A tryptophan at the end of a strand, just after a pair of arginines, marks this site on an acyl-CoA thioesterase from an Actinomycetes bacterium. The binder is an antibody Fv. Every structure and binding effect described here is inferred by computation, not observed in an experiment.

Target: MAFRQLHRVRYVECDMQGVMHNSQYLAVIDDAVDVWTHPVLEQCIASGWDFMVKRADIVWHGPARHADVLQLELDVRRWGTSSFEVGVEAIVLADGLRCVSATVTYVGVDLENRRAAAVPGFVRAHLS

Starting antibody: VH: EVQLVESGGGLVQPGGSLRLSCAASGYTDSFNWIHWVRQAPGKGLEWIGGIDLDDGDTIFSPKFKGRFTISADTSKNTAYLQMNSLRAEDTAVYYCAREGDGGSFDYWGQGTLVTVSS VL: DIQMTQSPSSLSASVGDRVTITCRASSSIIDNSLHWYQQKPGKAPKLLIYSASTLQSGVPSRFSGSRSGTDFTLTISSLQPEDFATYYCQQTDGDPTFGQGTKVEIK

The predicted pose of the binder on its target:
């Protein structure tokens, strides 16, 4: 099941030509994942579990510009025991052209000892 | 072709130590977890723990924490199971298995027998 | 930890029979993180079904998996001679745990 979020490209995210800085796409993706996972946040805390970015692979297909609206679609492409891989597709909403495609790998961690920890079923269910 | 090869099993006296190896080859994945599972004679399967061969992250069954540790040589794509203070009840075939889709164990080694006996 | 209880512990069936094996979780498995394995004597387990109902590549279509609540079911629609084995379920909603196994004997 895909999660969808809209992001309007802000002035502060752009260079002098009004083109979104390459690094800002990671921040936008991170925010989208945060919004997506927020409904299970209290259960994660209560379980002593969180997740961290282990790897991100990003392909820039075309620029986003100030005041463009990006439509991000996120889904889990692969599940492991302690890791999961989120696919991200971002398009410029007005013209439907691809902006970014990304694959972000997360690892679950135990909050007490900061070691890898199995992904809880309530997280798997929410993100599926 | 995916291959997992365990080695290092054998006969050991109670209180002894043994290190098992699991050499993995024949695939490339976005993450690369190997798990240790044991099976005592005539008994079921029991999960011990797992390790990401790419960076050495571990997950470990609380039952085995303390006596058993898991490590890797990431340059050799090899996982290790260090077993200390062995007891007769640790006698088992020890398997390694690759983590596949959904967190399933999709490929298994042939197993290596560990016998703990006087 | 979630414990998995398989039933029956063993069964005997004839070639061509429909065989059903059930795993019950000790607490709610919220997702479909349950997998089925076949193990023949002296061999390593082989993955049959993952994520409750997805057939592993190369596994015959006579094998299927389903879920009803906390009960997960492996079905062999028409038992073949090569299906003599012990079957295990495994949950991965958290730390992996296996069921105790079900031995299937061919009459």
């Amino acid at each position: 099941m895909a999660f969808r979020q809209l992001h309007r490209v802000r002035y502060v995210e752009c260079d002098m030509q009004g083109v979104m800085h390459n690094s800002q796409y990671l921040a936008v993706i991170d925010d989208a994942v945060d919004v997506w996972t927020h409904p299970v946040l209290e259960q994660c805390i209560a379980s002593g579990w969180d997740f961290m970015v282990k790897r991100a692979d990003i392909v820039w297909h075309g620029p986003a510009r100030h005041a463009d609206v990006l439509q991000l679609e996120l889904d889990v492409r692969r599940w492991g025991t302690s890791s999961f891989e989120v696919g991200v597709e971002a398009i410029v909403l007005a013209d439907g052209l691809r902006c970014v495609s990304a694959t972000v790998t997360y690892v679950g961690v135990d909050l007490e000892n900061r070691r890898a920890a199995a992904v809880p079923g309530f997280v798997r269910a929410h993100l599926s | 072709e995916v291959q997992l090869v365990e080695s290092g099993g054998g006969l050991v006296q109670p209180g002894g130590s043994l290190r098992l190896s699991c050499a993995a080859s024949g695939y490339t994945d976005s993450f690369n977890w190997i798990h240790w599972v044991r099976q005592a004679p005539g008994k079921g399967l029991e999960w011990i723990g797992g390790i990401d061969l790419d960076d050495g992250d571990t997950i470990f069954s609380p039952k085995f924490k303390g006596r058993f540790t898991i490590s890797a040589d990431t340059s050799k794509n090899t996982a290790y199971l260090q077993m200390n203070s062995l007891r007769a009840e640790d006698t088992a075939v020890y398997y390694c298995a690759r983590e596949g889709d959904g967190g399933s164990f999709d490929y298994w080694g042939q197993g290596t027998l560990v016998t703990v006996s006087s | 930890d979630i414990q998995m209880t398989q039933s029956p512990s063993s069964l005997s069936a004839s070639v061509g029979d429909r065989v059903t094996i059930t795993c019950r979780a000790s607490s709610s498995i919220i997702d479909n993180s349950l997998h089925w394995y076949q193990q023949k004597p002296g061999k390593a387990p082989k993955l049959l079904i993952y994520s409750a109902s997805t057939l592993q590549s190369g596994v015959p279509s006579r094998f299927s998996g389903s879920r009803s609540g906390t009960d997960f079911t492996l079905t062999i629609s028409s038992l073949q001679p090569e299906d003599f084995a012990t079957y295990y379920c495994q949950q991965t909603d958290g730390d992996p745990t296996f069921g105790q196994g079900t031995k299937v004997e061919i009459k």

Numbering runs sequentially along each chain. H: and L: mark the antibody's heavy and light chains, and residues without a prefix belong to the target. Each design is built on, and compared with, the best one so far, called the working design.

Problem: H:S104, in CDR-H3, makes no lasting contact with the target. What does H:S104T do?

Solution: The predicted effect is positive, and the mutation stays. Threonine makes no lasting contact either, so any benefit is probably indirect. H:F31 gains packing against W79 and E85, H:D101 trades its R78 salt bridge for packing, and L:P96 leaves T81.

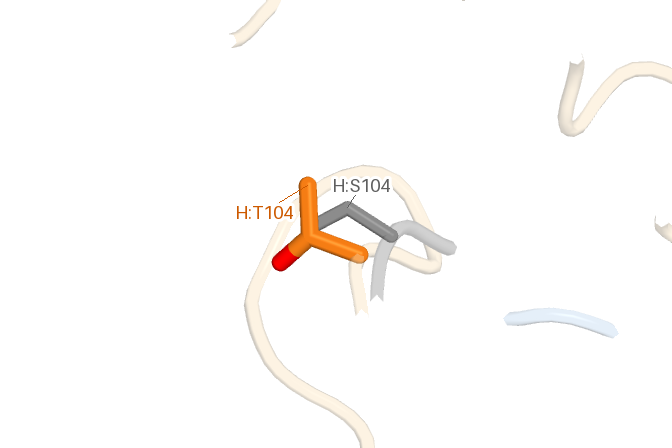
H:S104T, with the old side chain gray and the new one orange; target residues, blue in these close-ups, are too distant to appear. Dashes in these pictures mark polar contacts in a single prediction; the description keeps to bonds found in a majority of the models.

Problem: H:D57 in CDR-H2 forms a salt bridge with K54. In CDR-L1, L:I30 has no stable contact and L:D31 grazes R124. How do H:D57G, L:I30N and L:D31S fare together?

Solution: They are predicted to improve binding and join the working design. L:N30 hydrogen-bonds to the G121 backbone and rests against A125, while H:G57 and L:S31 make no persistent contact. H:D54 now pairs with K54 as H:D55 lets go. The new amide plausibly helps, since isoleucine's side chain cannot hydrogen-bond, but its share is unknown.

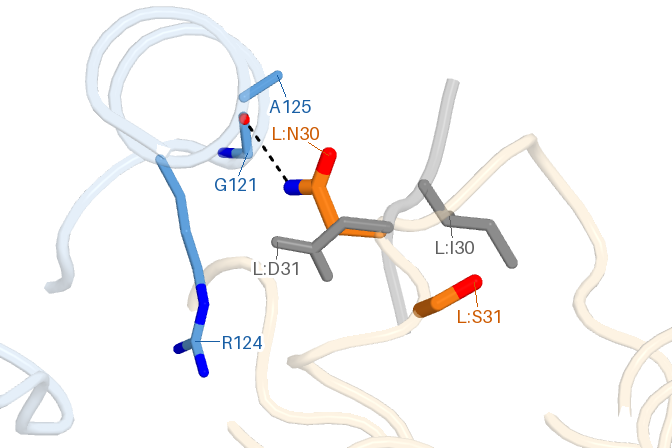
L:I30N and L:D31S with G121, R124 and A125.

Problem: H:F31 in CDR-H1 lies across R78, W79, G80, F84 and E85. H:D101 in CDR-H3 leans on R78 and hydrogen-bonds to the W79 backbone. What follows from H:F31S with H:D101L?

Solution: The predicted effect is strongly negative, with no reliable binding pose. Serine cannot cover what a ring covers, and leucine removes an acid beside an arginine. Either loss could be responsible.

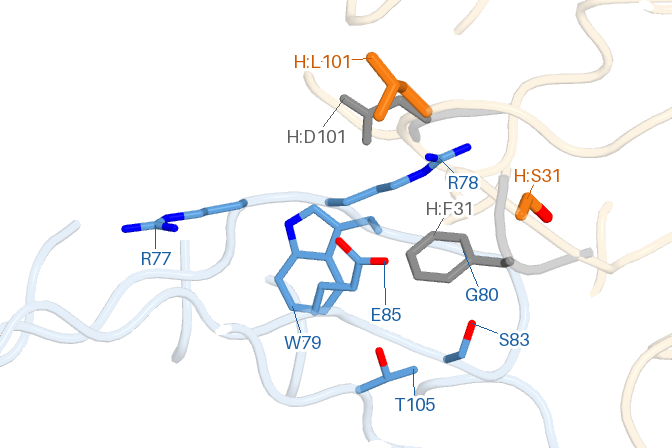
H:F31S and H:D101L overlaid on the earlier pose, with R78, W79, G80 and E85.

Problem: H:D29 in CDR-H1 brushes R78, and H:D54 pairs with K54. H:G102 in CDR-H3 hydrogen-bonds through its backbone to R124 and the W79 backbone. What about H:D29I, H:D54R and H:G102R?

Solution: This set is predicted to impair binding severely, and the complex becomes uncertain. Removing acids and adding arginines near K54 and R124 probably invites repulsion, and position H:102 may lack room for a side chain.

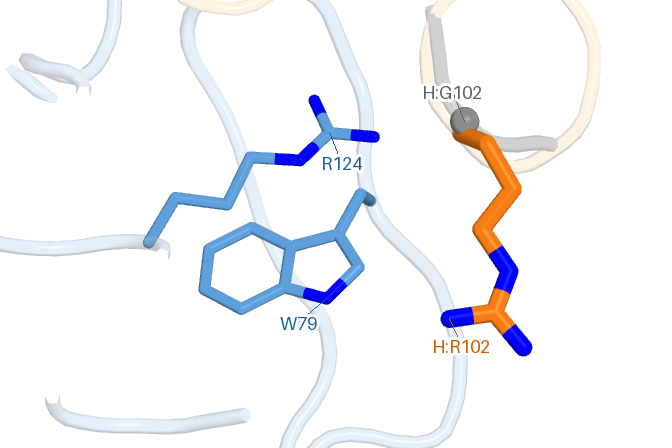
H:G102R overlaid on the earlier pose, with W79 and R124.

Problem: L:S33 in CDR-L1 hydrogen-bonds to R124, and L:G94 in CDR-L3 bonds backbone to backbone with V119. How does the site take L:S33D and L:G94E?

Solution: No dependable pose emerges, and the predicted effect is sharply negative. Acids might seem to suit a basic site, but aspartate may not match the serine's geometry, and glutamate may crowd the close backbone pairing.

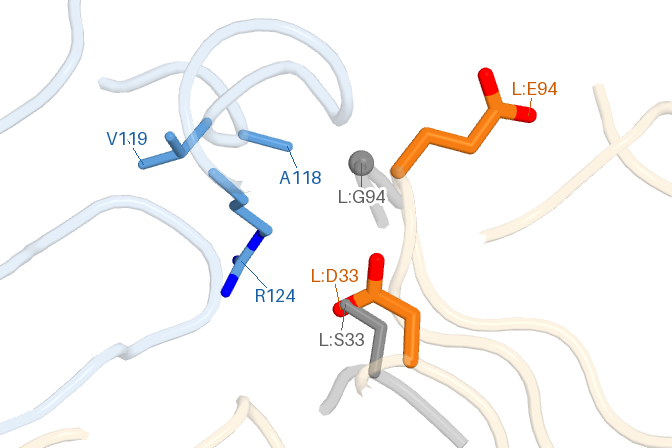
L:G94E and L:S33D with A118, V119 and R124.

Problem: H:G102 links to W79 and R124, while L:D93 in CDR-L3 sits against G121. What happens with H:G102I and L:D93S?

Solution: The pair is predicted to impair binding greatly, leaving the antibody without a clear placement. A branched side chain could push CDR-H3 away from W79, though the lost aspartate may also count.

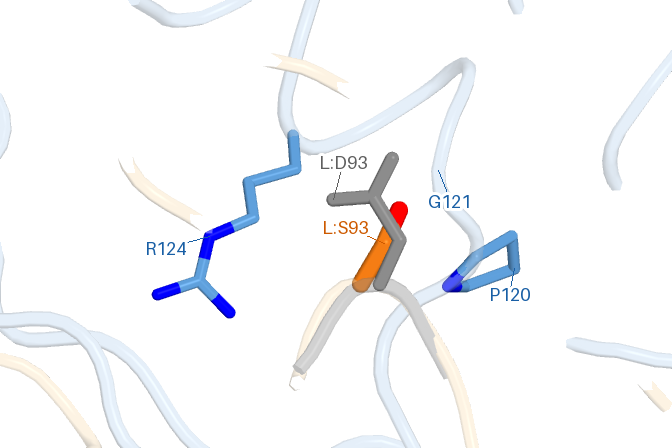
L:D93S with P120, G121 and R124.

Problem: H:D101 touches R78 and the W79 backbone. What does reversing its charge with H:D101R do?

Solution: On its own, this mutation has a large negative predicted effect, and no pose is trustworthy. The likely reason is that this spot beside R77 and R78 prefers a short acid, which also fits the earlier result with leucine.

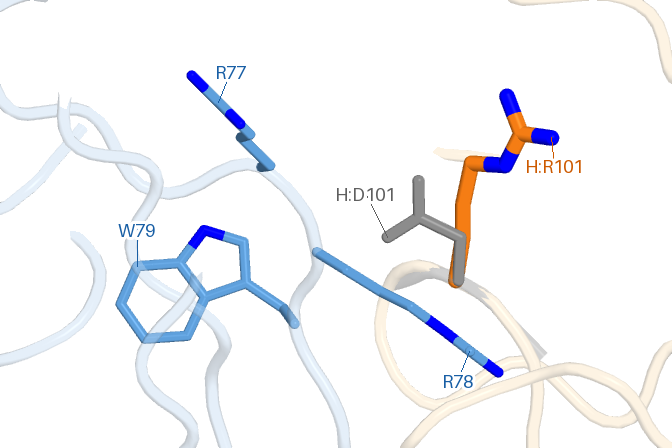
H:D101R with R77, R78 and W79.

Problem: L:G94 meets V119 through its backbone. What comes of adding a ring with L:G94Y?

Solution: This single change is predicted to impair binding heavily, and the pose is left unresolved. Tyrosine and glutamate differ in charge, but both are bulkier and less flexible in the backbone than glycine, so space or loop shape is the probable constraint.

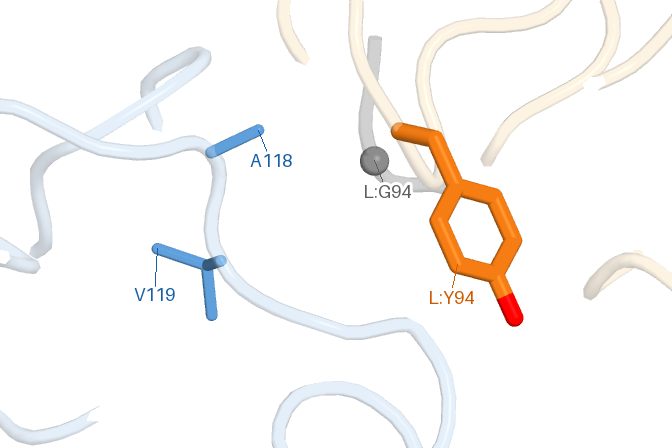
L:G94Y with A118 and V119.

Problem: In CDR-H3, H:E99 contacts G80 and hydrogen-bonds to the side chain and backbone of T81. H:G102 and H:G103 both bond to the W79 backbone, and H:G102 also to R124. How do H:E99Q, H:G102F and H:G103S fare?

Solution: The predicted effect is very negative, without a credible complex. Glutamine swaps an accepting oxygen for a donating group, and the new side chains may obstruct the approach to W79. Their contributions cannot be separated.

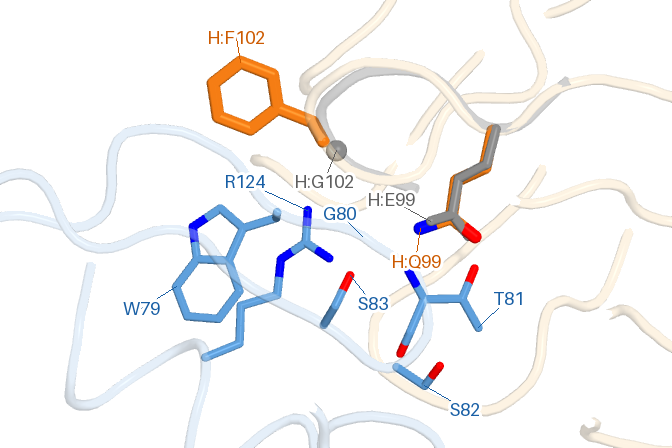
H:E99Q and H:G102F overlaid on the earlier pose, with W79, G80, T81 and R124.

Problem: H:F31 covers the strand around R78, which H:D101 also touches. What if H:F31L accompanies H:D101R?

Solution: The combination is predicted to impair binding badly and yields no convincing pose. H:D101R does that alone, so this says little about whether leucine can replace the ring.

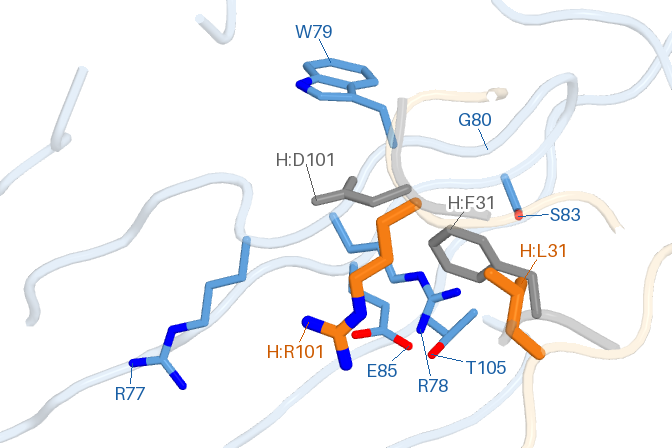
H:F31L and H:D101R overlaid on the earlier pose, with R78, W79 and E85.

Problem: In CDR-H2, H:D54 forms a salt bridge with K54, and H:G57 has no regular partner. What do H:D54E and H:G57D bring?

Solution: The predicted effect is positive, and both are carried forward. H:E54 forms a salt bridge with R55, while the restored H:D57 and the neighboring H:D55 pair with K54. H:I59 shifts from T81 to A118. Glutamate's extra length probably lets the acidic loop serve both basic residues.

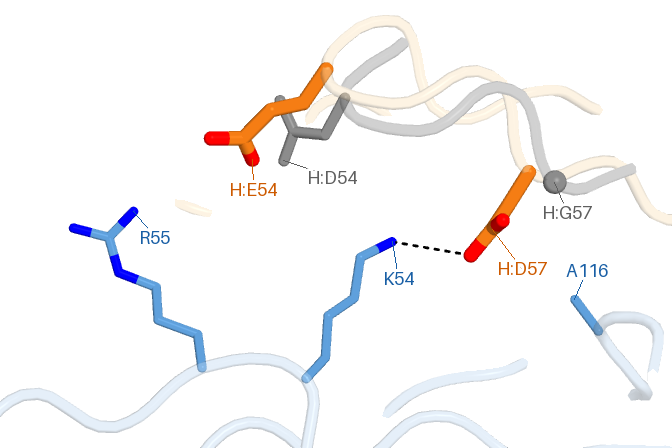
H:D54E and H:G57D with K54, R55 and A116.

Problem: H:T58 in CDR-H2 skims R115 and A116, and L:D95 in CDR-L3 skims A118. L:N30 bonds to the G121 backbone and touches A125. What is the effect of H:T58M, L:N30L and L:D95I?

Solution: These greasier side chains are predicted to impair binding considerably. L:L30 lies against R124 and A125 but cannot keep the hydrogen bond, and the other two remain marginal. L:D93 gains a bond to G121, but H:G102 and L:N32 lose backbone bonds to R124, and H:H35 leaves T81. Added hydrophobic surface apparently does not repay the polar losses.

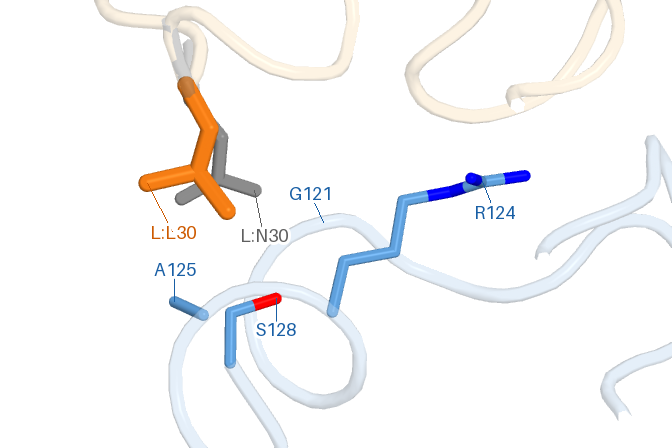
L:N30L with G121, R124, A125 and S128.

Problem: H:T58 lightly touches R115 and A116, as H:G100 in CDR-H3 does R78 and W79. How do H:T58S and H:G100A compare?

Solution: They are predicted to improve binding, and the working design takes both. The same faint contacts remain, so they do not explain the gain. Alanine might steady CDR-H3.

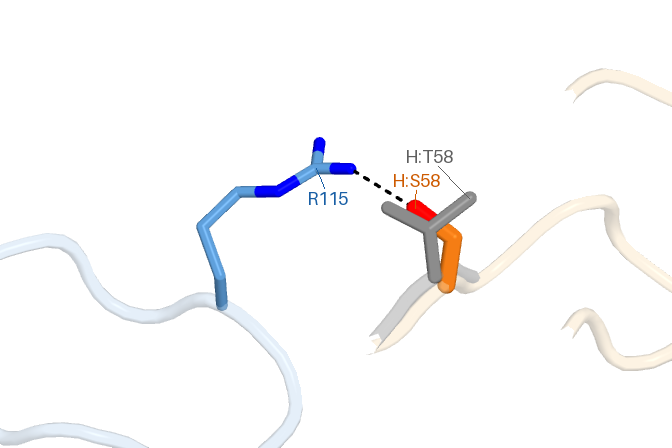
H:T58S with R115.

Problem: H:D29 has no sustained contact, H:D55 pairs with K54, and H:G102 bonds to W79 and R124. What results from H:D29E, H:D55Y and H:G102S?

Solution: The predicted effect is markedly negative, and the pose shifts. H:E29 finds no partner, H:Y55 rests on R55, and H:S102 only grazes R124. H:F31 and H:W33 gain contacts, but H:D52 loses K54, H:D101 loses R78 and H:G103 loses W79. Disturbing the acidic loop and the glycine pair together probably unseats the heavy chain.

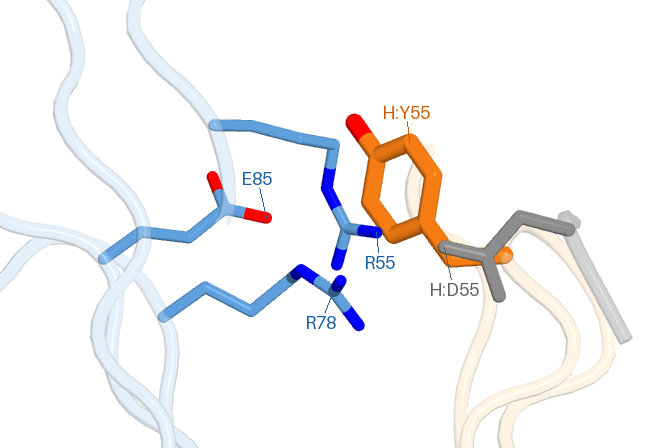
H:D55Y with R55, R78 and E85, the old binder overlaid on the new pose.

Problem: H:H35 in CDR-H1 sits against T81, and L:G94 pairs with V119. What do H:H35S and L:G94Y do together?

Solution: They are predicted to impair binding drastically, with no well-defined complex. Serine may leave a gap by T81, but the tyrosine was enough to do this in an earlier design.

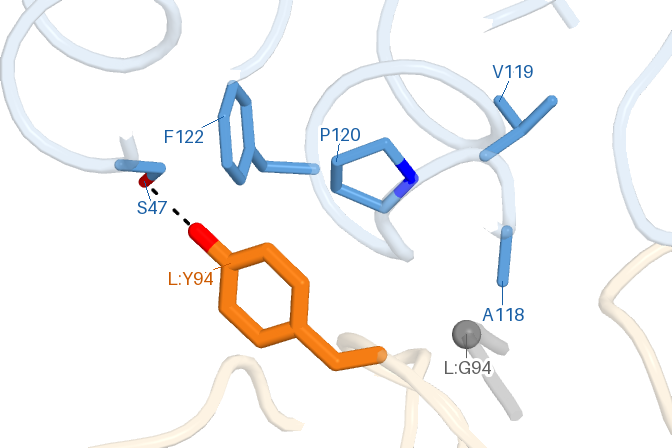
L:G94Y with A118, V119, P120 and F122.

Problem: H:S58 brushes R115 and A116, L:N32 in CDR-L1 hydrogen-bonds to R124 and S128, and L:D93 touches G121. How about H:S58K, L:N32Q and L:D93M?

Solution: The predicted effect is strongly negative. H:K58 only skims A116, and L:Q32 holds no contact. L:M93 stays against G121 and adds a backbone bond, but the L:N30–G121, H:G102–R124 and H:H35–T81 contacts disappear. Glutamine may be too long for the asparagine's network, though it is not tested alone.

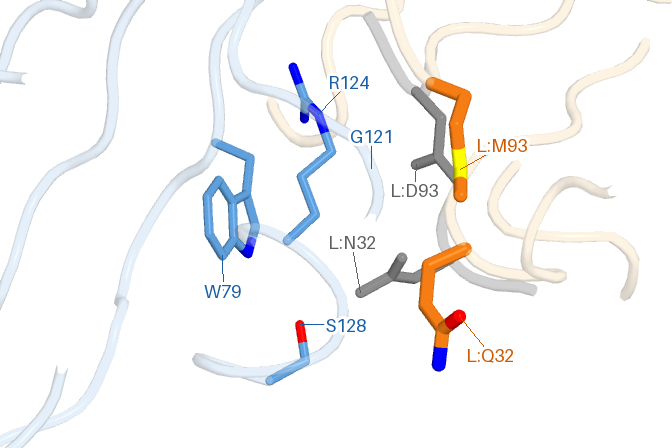
L:D93M and L:N32Q with W79, G121, R124 and S128.

The best design overall carries H:D54E, H:T58S, H:G100A, H:S104T, L:I30N and L:D31S. It is predicted to bind far better than the start, with a confidently modelled interface.

Final antibody: VH: EVQLVESGGGLVQPGGSLRLSCAASGYTDSFNWIHWVRQAPGKGLEWIGGIDLEDGDSIFSPKFKGRFTISADTSKNTAYLQMNSLRAEDTAVYYCAREADGGTFDYWGQGTLVTVSS VL: DIQMTQSPSSLSASVGDRVTITCRASSSINSNSLHWYQQKPGKAPKLLIYSASTLQSGVPSRFSGSRSGTDFTLTISSLQPEDFATYYCQQTDGDPTFGQGTKVEIK

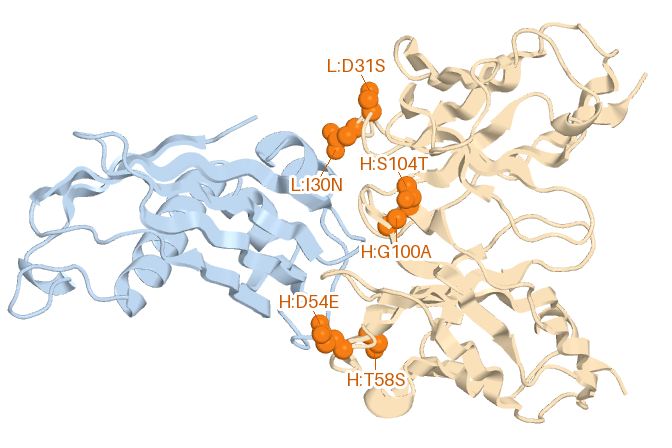
The final complex, with the target pale blue, the binder pale orange and side chains that differ from the start as orange spheres.

The predictions favor acids facing K54 and R55: aspartates at H:52, H:55 and H:57, and glutamate at H:54. Around R78 they favor the H:F31 ring and the short acid H:D101. H:E99 and H:H35 hold T81, while glycines at H:102, H:103 and L:94 let the backbone pair with W79 and V119. The helix bearing G121 and R124 suits compact polar groups, namely L:N30, L:N32, L:S33 and L:T92.

The clearest things to avoid are arginine at H:101 and bulk at L:94. Every design replacing H:G102 or L:N32 also fares much worse, though always alongside other mutations. The modelled gains come from matching charges, adding a hydrogen bond and making small changes beside the main contacts, while those backbone pairings stay intact.